Researcher: This site, on a WXG100 family type VII secretion target from Micromonosporaceae, presents greasy helical surfaces interspersed with charged residues. A binder has to cover the hydrocarbon without stranding charges away from water.

The target is: MIELNVEPELLEKASRMCDDLRDDLRRGVSDVGDETRAAVAGLPGWQTRAALEQLRWSWSDDLAGLDRYLSQVGDALQGCAMDYRYSDEASAARFDIPER

The starting minibinder is: SGEFKKMFKFPEEEIEEAKEILEKLLKENPDDPEIQESAEEALIVVESLQFARENIKNVPPIDPANNPEEIIEGLEKFAEFLKEFEKRRKQ

A model of the two together, with the target as the first chain:
Amino acid sequence: MIELNVEPELLEKASRMCDDLRDDLRRGVSDVGDETRAAVAGLPGWQTRAALEQLRWSWSDDLAGLDRYLSQVGDALQGCAMDYRYSDEASAARFDIPER
Amino acid sequence: SGEFKKMFKFPEEEIEEAKEILEKLLKENPDDPEIQESAEEALIVVESLQFARENIKNVPPIDPANNPEEIIEGLEKFAEFLKEFEKRRKQ
């Protein structure tokens, strides 16, 4: 038998892992920001500051996109878990067709 | 899948510009310990971002249509990537 049995609990675990990764990403964004500002404070020249801030903004934009993507994946996983839980209920009642 | 391909795609030009400026500061101010320390700290950050840009492609795609074990494996690999990124920033 090579059928894949879908386990809603695994999908829900994966969704929670997405949430944990989002927390890690948010912390990383904050840390990079703090690290950049600390280093900039000891450097001469607004051009140096501008180059580092541009890179920080680009990084922050990438992470915001990733955060949004992980939110969408987590939501999809929860939706898949719901669909499989519904399907399991339908399979358990395979001879009972809802009246009406 | 398209959104995942966009992660850490800040332009290589921005990385190289930042590195050039910082390396120039180190070279032109060899006797200034505050500039040396701060430029080295900034280079650690810039080089860590370069690591992230170059290595995110080694993380398996996280696609909700995959089976759950593959999804979890991808999430674990991404978590490992984030830990390595943090380690590089902190030495």
């Amino acid at each position: 038998m090579i059928e894949l049995n879908v386990e809603p609990e695994l999908l829900e675990k994966a969704s929670r892992m997405c949430d944990d990764l989002r927390d890690d990403l948010r912390r990383g964004v904050s840390d990079v920001g703090d690290e950049t500002r600390a280093a900039v404070a000891g450097l001469p020249g607004w051009q140096t500051r501008a180059a580092l801030e541009q890179l920080r903004w680009s990084w922050s934009d990438d992470l915001a996109g990733l955060d949004r993507y992980l939110s969408q994946v987590g939501d999809a996983l929860q939706g898949c878990a719901m669909d499989y839980r519904y399907s399991d209920e339908a399979s358990a009642a395979r001879f009972d067709i809802p009246e009406r | 899948s398209g959104e995942f391909k966009k992660m850490f795609k800040f332009p290589e030009e921005e990385i190289e510009e930042a590195k050039e400026i910082l390396e120039k500061l180190l070279k032109e101010n060899p006797d200034d310990p505050e500039i040396q320390e701060s430029a080295e700290e900034a280079l650690i950050v810039v080089e860590s971002l370069q690591f992230a840009r170059e290595n995110i492609k080694n993380v398996p795609p996280i696609d909700p249509a995959n089976n759950p074990e593959e999804i979890i494996e991808g999430l674990e690999k991404f978590a490992e990537f984030l830990k390595e990124f943090e380690k590089r920033r902190k030495q």

Modeller: Every structure and binding effect here is predicted by computation, not measured. Each candidate is compared with its parent, the best design so far.

Researcher: What do the binder substitutions F8L and V45I do? Phe8 lies against target Trp59 and Leu63, its backbone hydrogen-bonded to Asp62; Val45 grazes target Glu35.

Modeller: Predicted affinity is higher, and both carry forward. Leu8 keeps only the Trp59 contact, while Ile45 settles against Glu35. Isoleucine's extra carbon may improve the fit, though either substitution could be responsible.

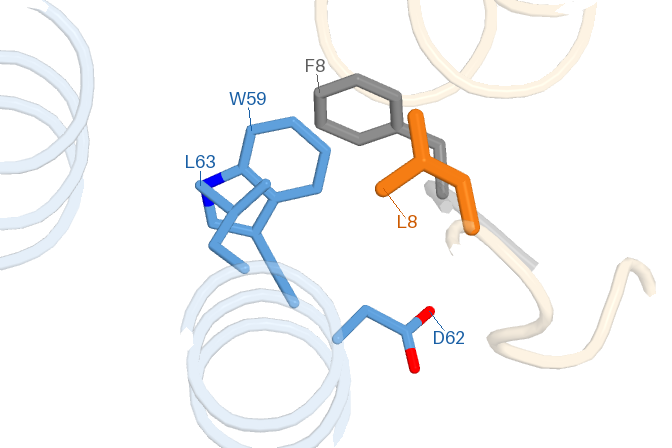
F8L beside Trp59, Asp62 and Leu63, with the old side chain gray, the new one orange and target residues blue. Each close-up shows one of several predicted models, with close polar atoms joined by dashes; a bond that most other predictions lack is treated as absent in the text.

Researcher: And F10I with L49M? Loop residue Phe10 covers target Leu55, Ser58, Trp59 and Asp62; Leu49, in the binder's second helix, shares Leu55 and Trp59.

Modeller: Computed binding goes up, making this the parent. Ile10 retains Ser58, Trp59 and a backbone hydrogen bond to Asp62; Met49 keeps leucine's partners. A smaller branched residue and a flexible one may fit better around the tryptophan.

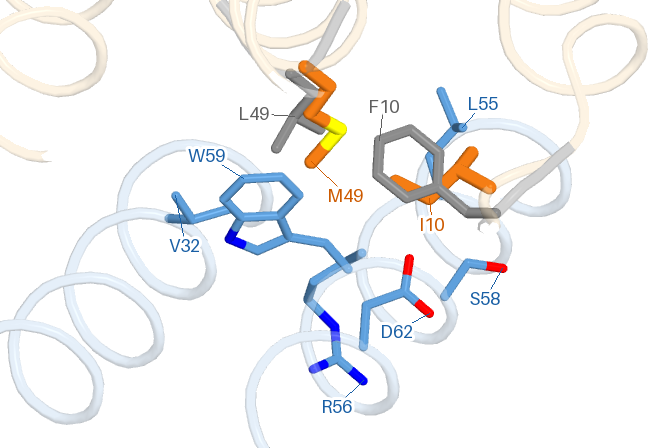
F10I and L49M around target Leu55, Ser58 and Trp59.

Researcher: What about M7H and M49I? Met7 touches target Gly65, Leu66 and Tyr69, and Met49 target Leu55 and Trp59.

Modeller: Predicted affinity is about the same, so the parent stays. Both replacements keep those partners, suggesting some tolerance here.

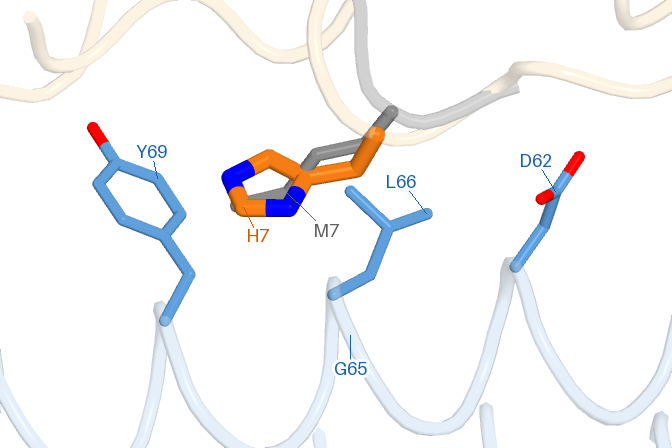
M7H near target Gly65, Leu66 and Tyr69.

Researcher: How about L8F, E41F, D63M and L75H? Leu8 contacts target Trp59 and Asp62; Glu41 and Asp63 skim the target. Leu75, in the third helix, nestles among target Ala14, Met17, Cys18 and Leu21.

Modeller: This is a far poorer predicted binder. His75 keeps those neighbours and hydrogen-bonds to Ala14's backbone, but burying a polar ring may be costly. Phe8 loses its packing, Phe41 meets target Glu35 and Ala39, and Met63 has no steady partner, so the blame is uncertain.

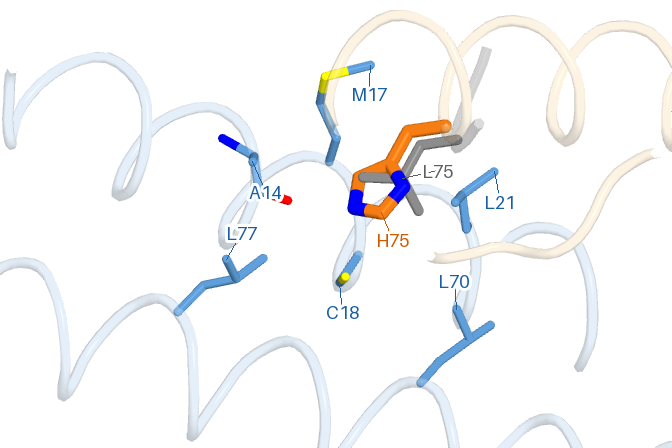
L75H among target Ala14, Met17, Cys18 and Leu21.

Researcher: What of S1Y and I35K? Ser1 brushes target Tyr69, and Ile35 rests on target Pro44.

Modeller: Computed binding goes down. Tyr1 lies against Tyr69, and Lys35 still reaches Pro44. Proline offers lysine's charge no partner, which may contribute.

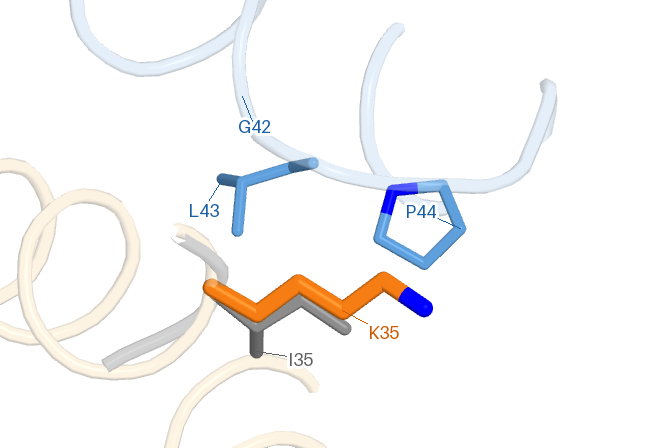
I35K beside target Leu43 and Pro44.

Researcher: Consider E14H, L22V, S38L and P64V. Glu14 hydrogen-bonds to target Ser58, and Leu22 touches target Leu52. Ser38 meets target Ala39, Gly42 and Leu43; Pro64 meets target Val73 and Ala76.

Modeller: Predicted affinity is lower. His14 adds a hydrogen bond to target Gln54, but Val22 scarcely reaches Leu52, Leu38 loses Ala39, and Val64 trades Ala76 for target Leu77. Disturbed packing plausibly outweighs the new bond.

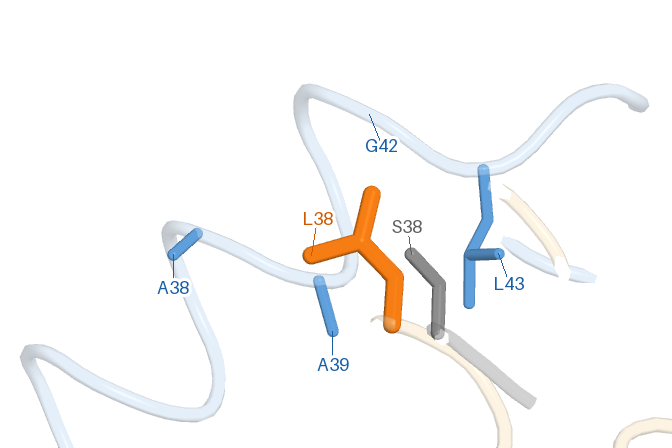
S38L against target Ala39, Gly42 and Leu43.

Researcher: What happens with K9N and E34Y? Lys9's backbone hydrogen-bonds to target Asp62, and Glu34 lies over target Gly42.

Modeller: By the model, this candidate is less likely to bind. Both contacts survive, though binder Leu8 and Ser38 lose some packing. Removing a positive charge near Asp62 might also matter.

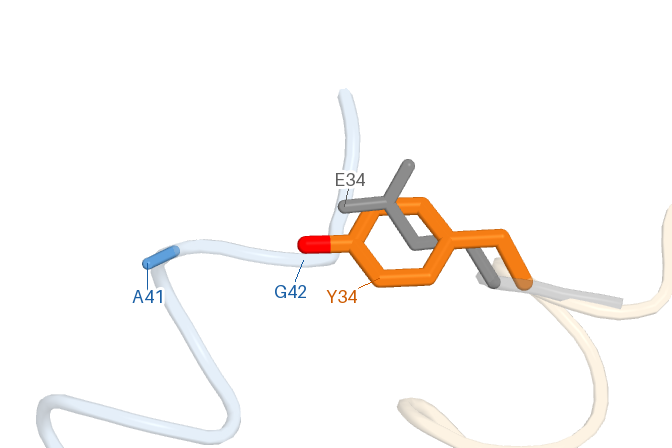
E34Y beside target Ala41 and Gly42.

Researcher: And A52D with I72V? Ala52 abuts target Trp59; Ile72 spans target Leu10, Ala14 and Met17.

Modeller: The pair makes a poorer predicted binder. Asp52 hydrogen-bonds to Trp59, perhaps too little repayment for stripping water from a carboxylate. The shorter Val72 also loses Leu10.

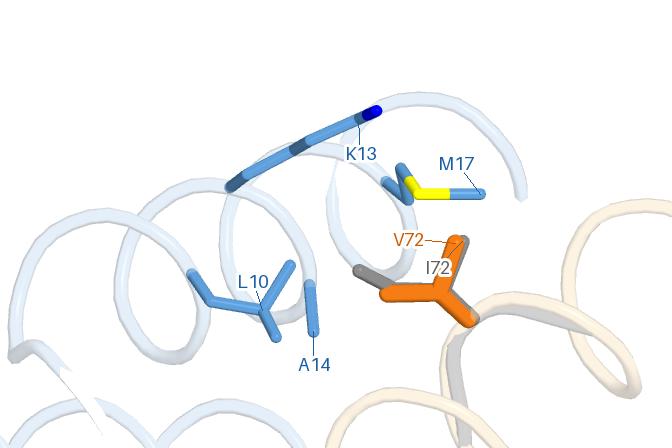
I72V near target Leu10, Ala14 and Met17.

Researcher: What about A42I and E69W? Ala42 touches target Leu52, while Glu69 grazes target Leu10.

Modeller: Computed binding goes down sharply. Ile42 adds target Thr36 and Ala39, and Trp69 leans on Leu10. These gains don't explain the drop; isoleucine may crowd a space suited to alanine.

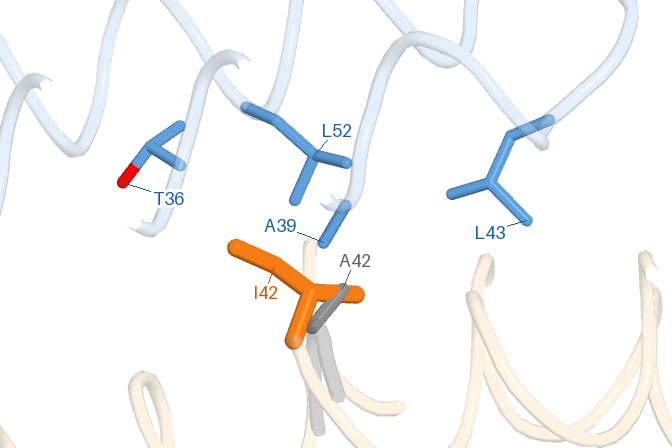
A42I among target Thr36, Ala39 and Leu52.

Researcher: Take I35P, E69K, F85L and R89K. Ile35 meets target Pro44, Glu69 skims target Leu10, and Phe85 bridges target Val32 and Trp59. Arg89 touches Val32 and forms a salt bridge with target Glu35.

Modeller: Predicted affinity is much lower. Lys69 reaches target Glu3, and Lys89 pairs with target Asp31 and Glu35, but both Leu85 and Lys89 lose Val32. Pro35 retains Pro44 yet may strain its own helix. Either that strain or the lost packing could contribute.

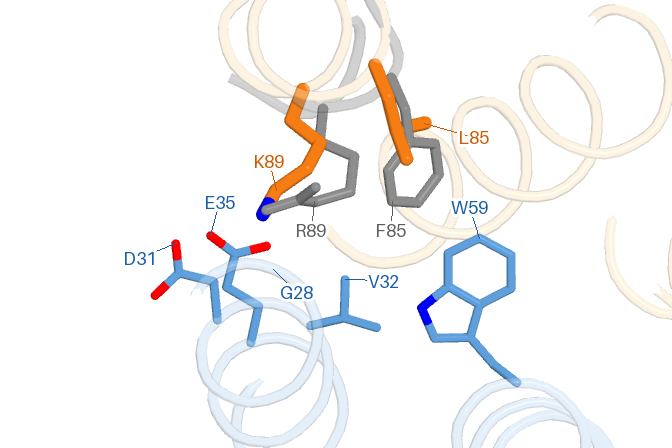
R89K and F85L near target Asp31, Val32, Glu35 and Trp59.

Researcher: How do E14M, E34D, A39K and P68F fare? Glu14 bonds to target Ser58, Glu34 covers target Gly42, and binder Ala39 brushes target Leu43. Pro68 contacts target Val6, Leu10 and Leu11.

Modeller: They give a poorer predicted binder. Phe68 adds target Ala14, but Met14 loses the hydrogen bond, Asp34 hardly reaches Gly42, and Lys39 stays peripheral. Packing lost at binder Leu22 and Ser38 may play a part.

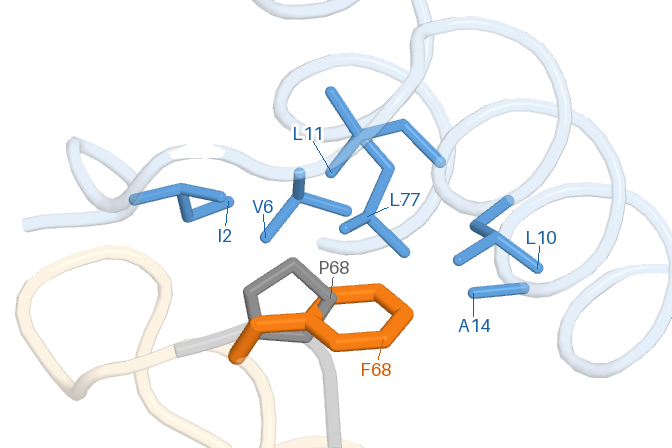
P68F beside target Val6, Leu10, Leu11 and Ala14.

Researcher: What of F4L, E14L, I21L and N29Y? Phe4 touches target Leu66 and Tyr69. In the first helix, Glu14 meets target Gln54, Leu55 and Ser58, and Ile21 target Thr48. Asn29 has no steady partner.

Modeller: Computed binding goes up, and this becomes the parent. Leu4 keeps only Leu66, Leu14 exchanges the Ser58 bond for packing against target Ala51, binder Leu21 adds target Gln47, and Tyr29 reaches target Pro44. Broader nonpolar coverage probably helps, though no substitution is isolated.

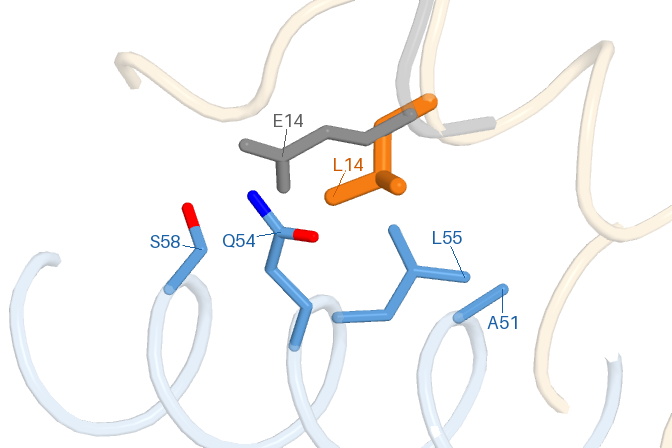
E14L near target Ala51, Gln54, Leu55 and Ser58.

Researcher: And L8I, I10L, A39F and A52T? Leu8 now touches target Asp62, and Ile10 target Leu55, Ser58, Trp59 and Asp62. Binder Ala39 grazes target Leu43; Ala52 meets Trp59.

Modeller: Predicted affinity is lower. Neither Ile8 nor Leu10 holds a steady contact, Phe39 stays marginal, and Thr52 hydrogen-bonds to Trp59. The loop seems to shift, perhaps through altered branching or the bulkier threonine.

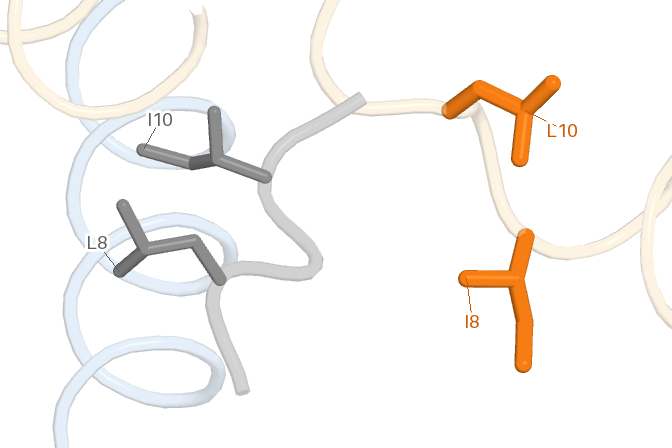
I10L and L8I, with the old binder laid onto the new pose and no target residue close enough to draw.

Researcher: What do I71K and F78I do? Ile71 rests on target Leu77; Phe78 spans target Leu21, Leu25 and Leu70.

Modeller: The candidate is less likely to bind, by the model. Both new residues make only glancing contact. These leucines probably prefer large hydrophobic partners to charged or smaller ones.

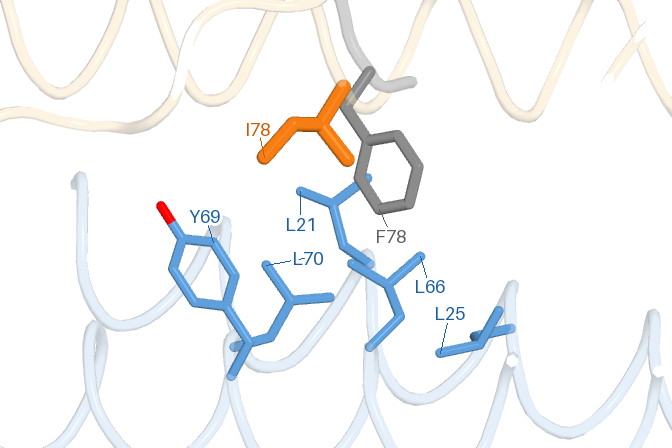
F78I among target Leu21, Leu25 and Leu70.

Researcher: How about E34P and P64E? Glu34 touches target Gly42, and Pro64 target Val73 and Ala76.

Modeller: Computed binding goes down. Pro34 only skims Gly42, and Glu64 has no lasting contact, plausibly because its charge favors water over that nonpolar patch.

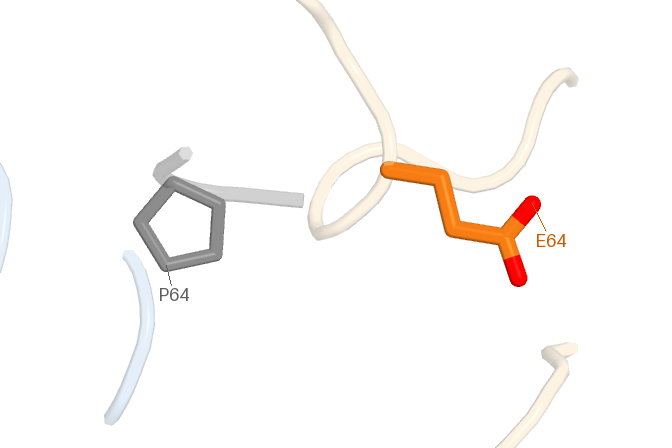
P64E, with the old binder overlaid on the new pose and no target residue near enough to show.

Researcher: And M7I with L21Y? Met7 contacts target Leu66 and Tyr69; binder Leu21 contacts target Gln47 and Thr48.

Modeller: It is a poorer predicted binder. Ile7 adds target Gly65 and Tyr21 adds target Ala51, while binder Phe78 loses target Leu25. The contacts offer no clear explanation.

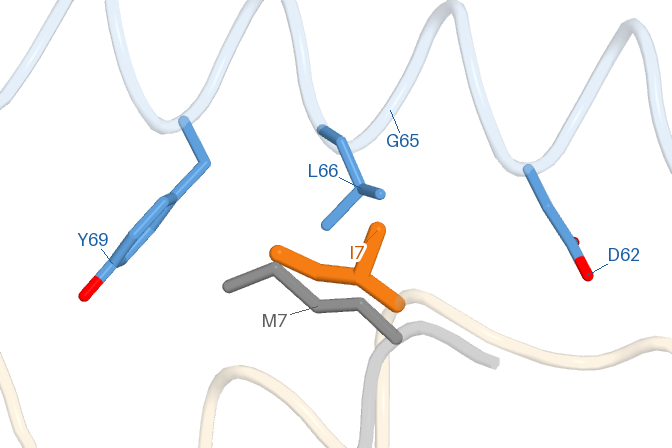
M7I beside target Gly65, Leu66 and Tyr69.

Researcher: Which design is best overall?

Modeller: The one carrying F4L, F8L, F10I, E14L, I21L, N29Y, V45I and L49M. Its predicted affinity is far higher than the starting design's, and its interface is confidently modelled.

Its sequence is: SGELKKMLKIPEELIEEAKELLEKLLKEYPDDPEIQESAEEALIIVESMQFARENIKNVPPIDPANNPEEIIEGLEKFAEFLKEFEKRRKQ

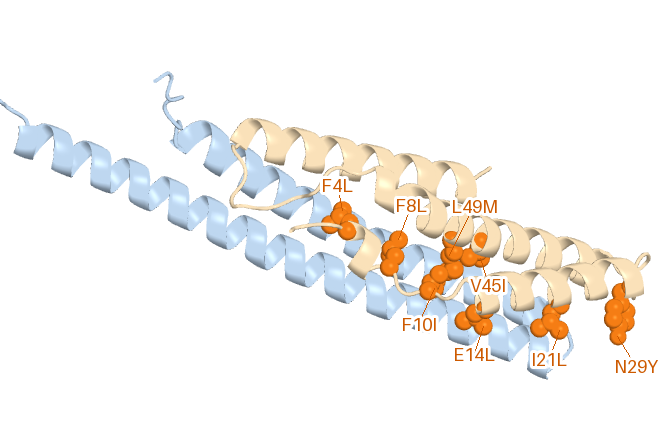
The final complex, with the target pale blue, the binder pale orange and side chains changed from the start as orange spheres.

Researcher: What does this target want from a binder?

Modeller: The predictions favor broad, well-fitted hydrophobic coverage, although grouped substitutions leave each position's role an inference. Around target Leu55, Trp59 and Asp62, they favor binder Leu8, Ile10, a nonpolar residue at 49 and a small Ala52, with backbone hydrogen bonds from positions 9 and 10. Binder Leu14, Leu21, Tyr29 and Ile45 extend that coverage. Binder Pro64, Ile71, Ile72, Leu75, Phe78 and Phe85 supply the remaining nonpolar face, while Arg89 pairs with target Glu35.

They disfavor charge at binder positions 35, 52, 64 and 71, a polar ring at 75, extra bulk at 38 and 42, and smaller side chains at 22, 72, 78 and 85. Extra contacts or hydrogen bonds alone do not reliably raise predicted affinity.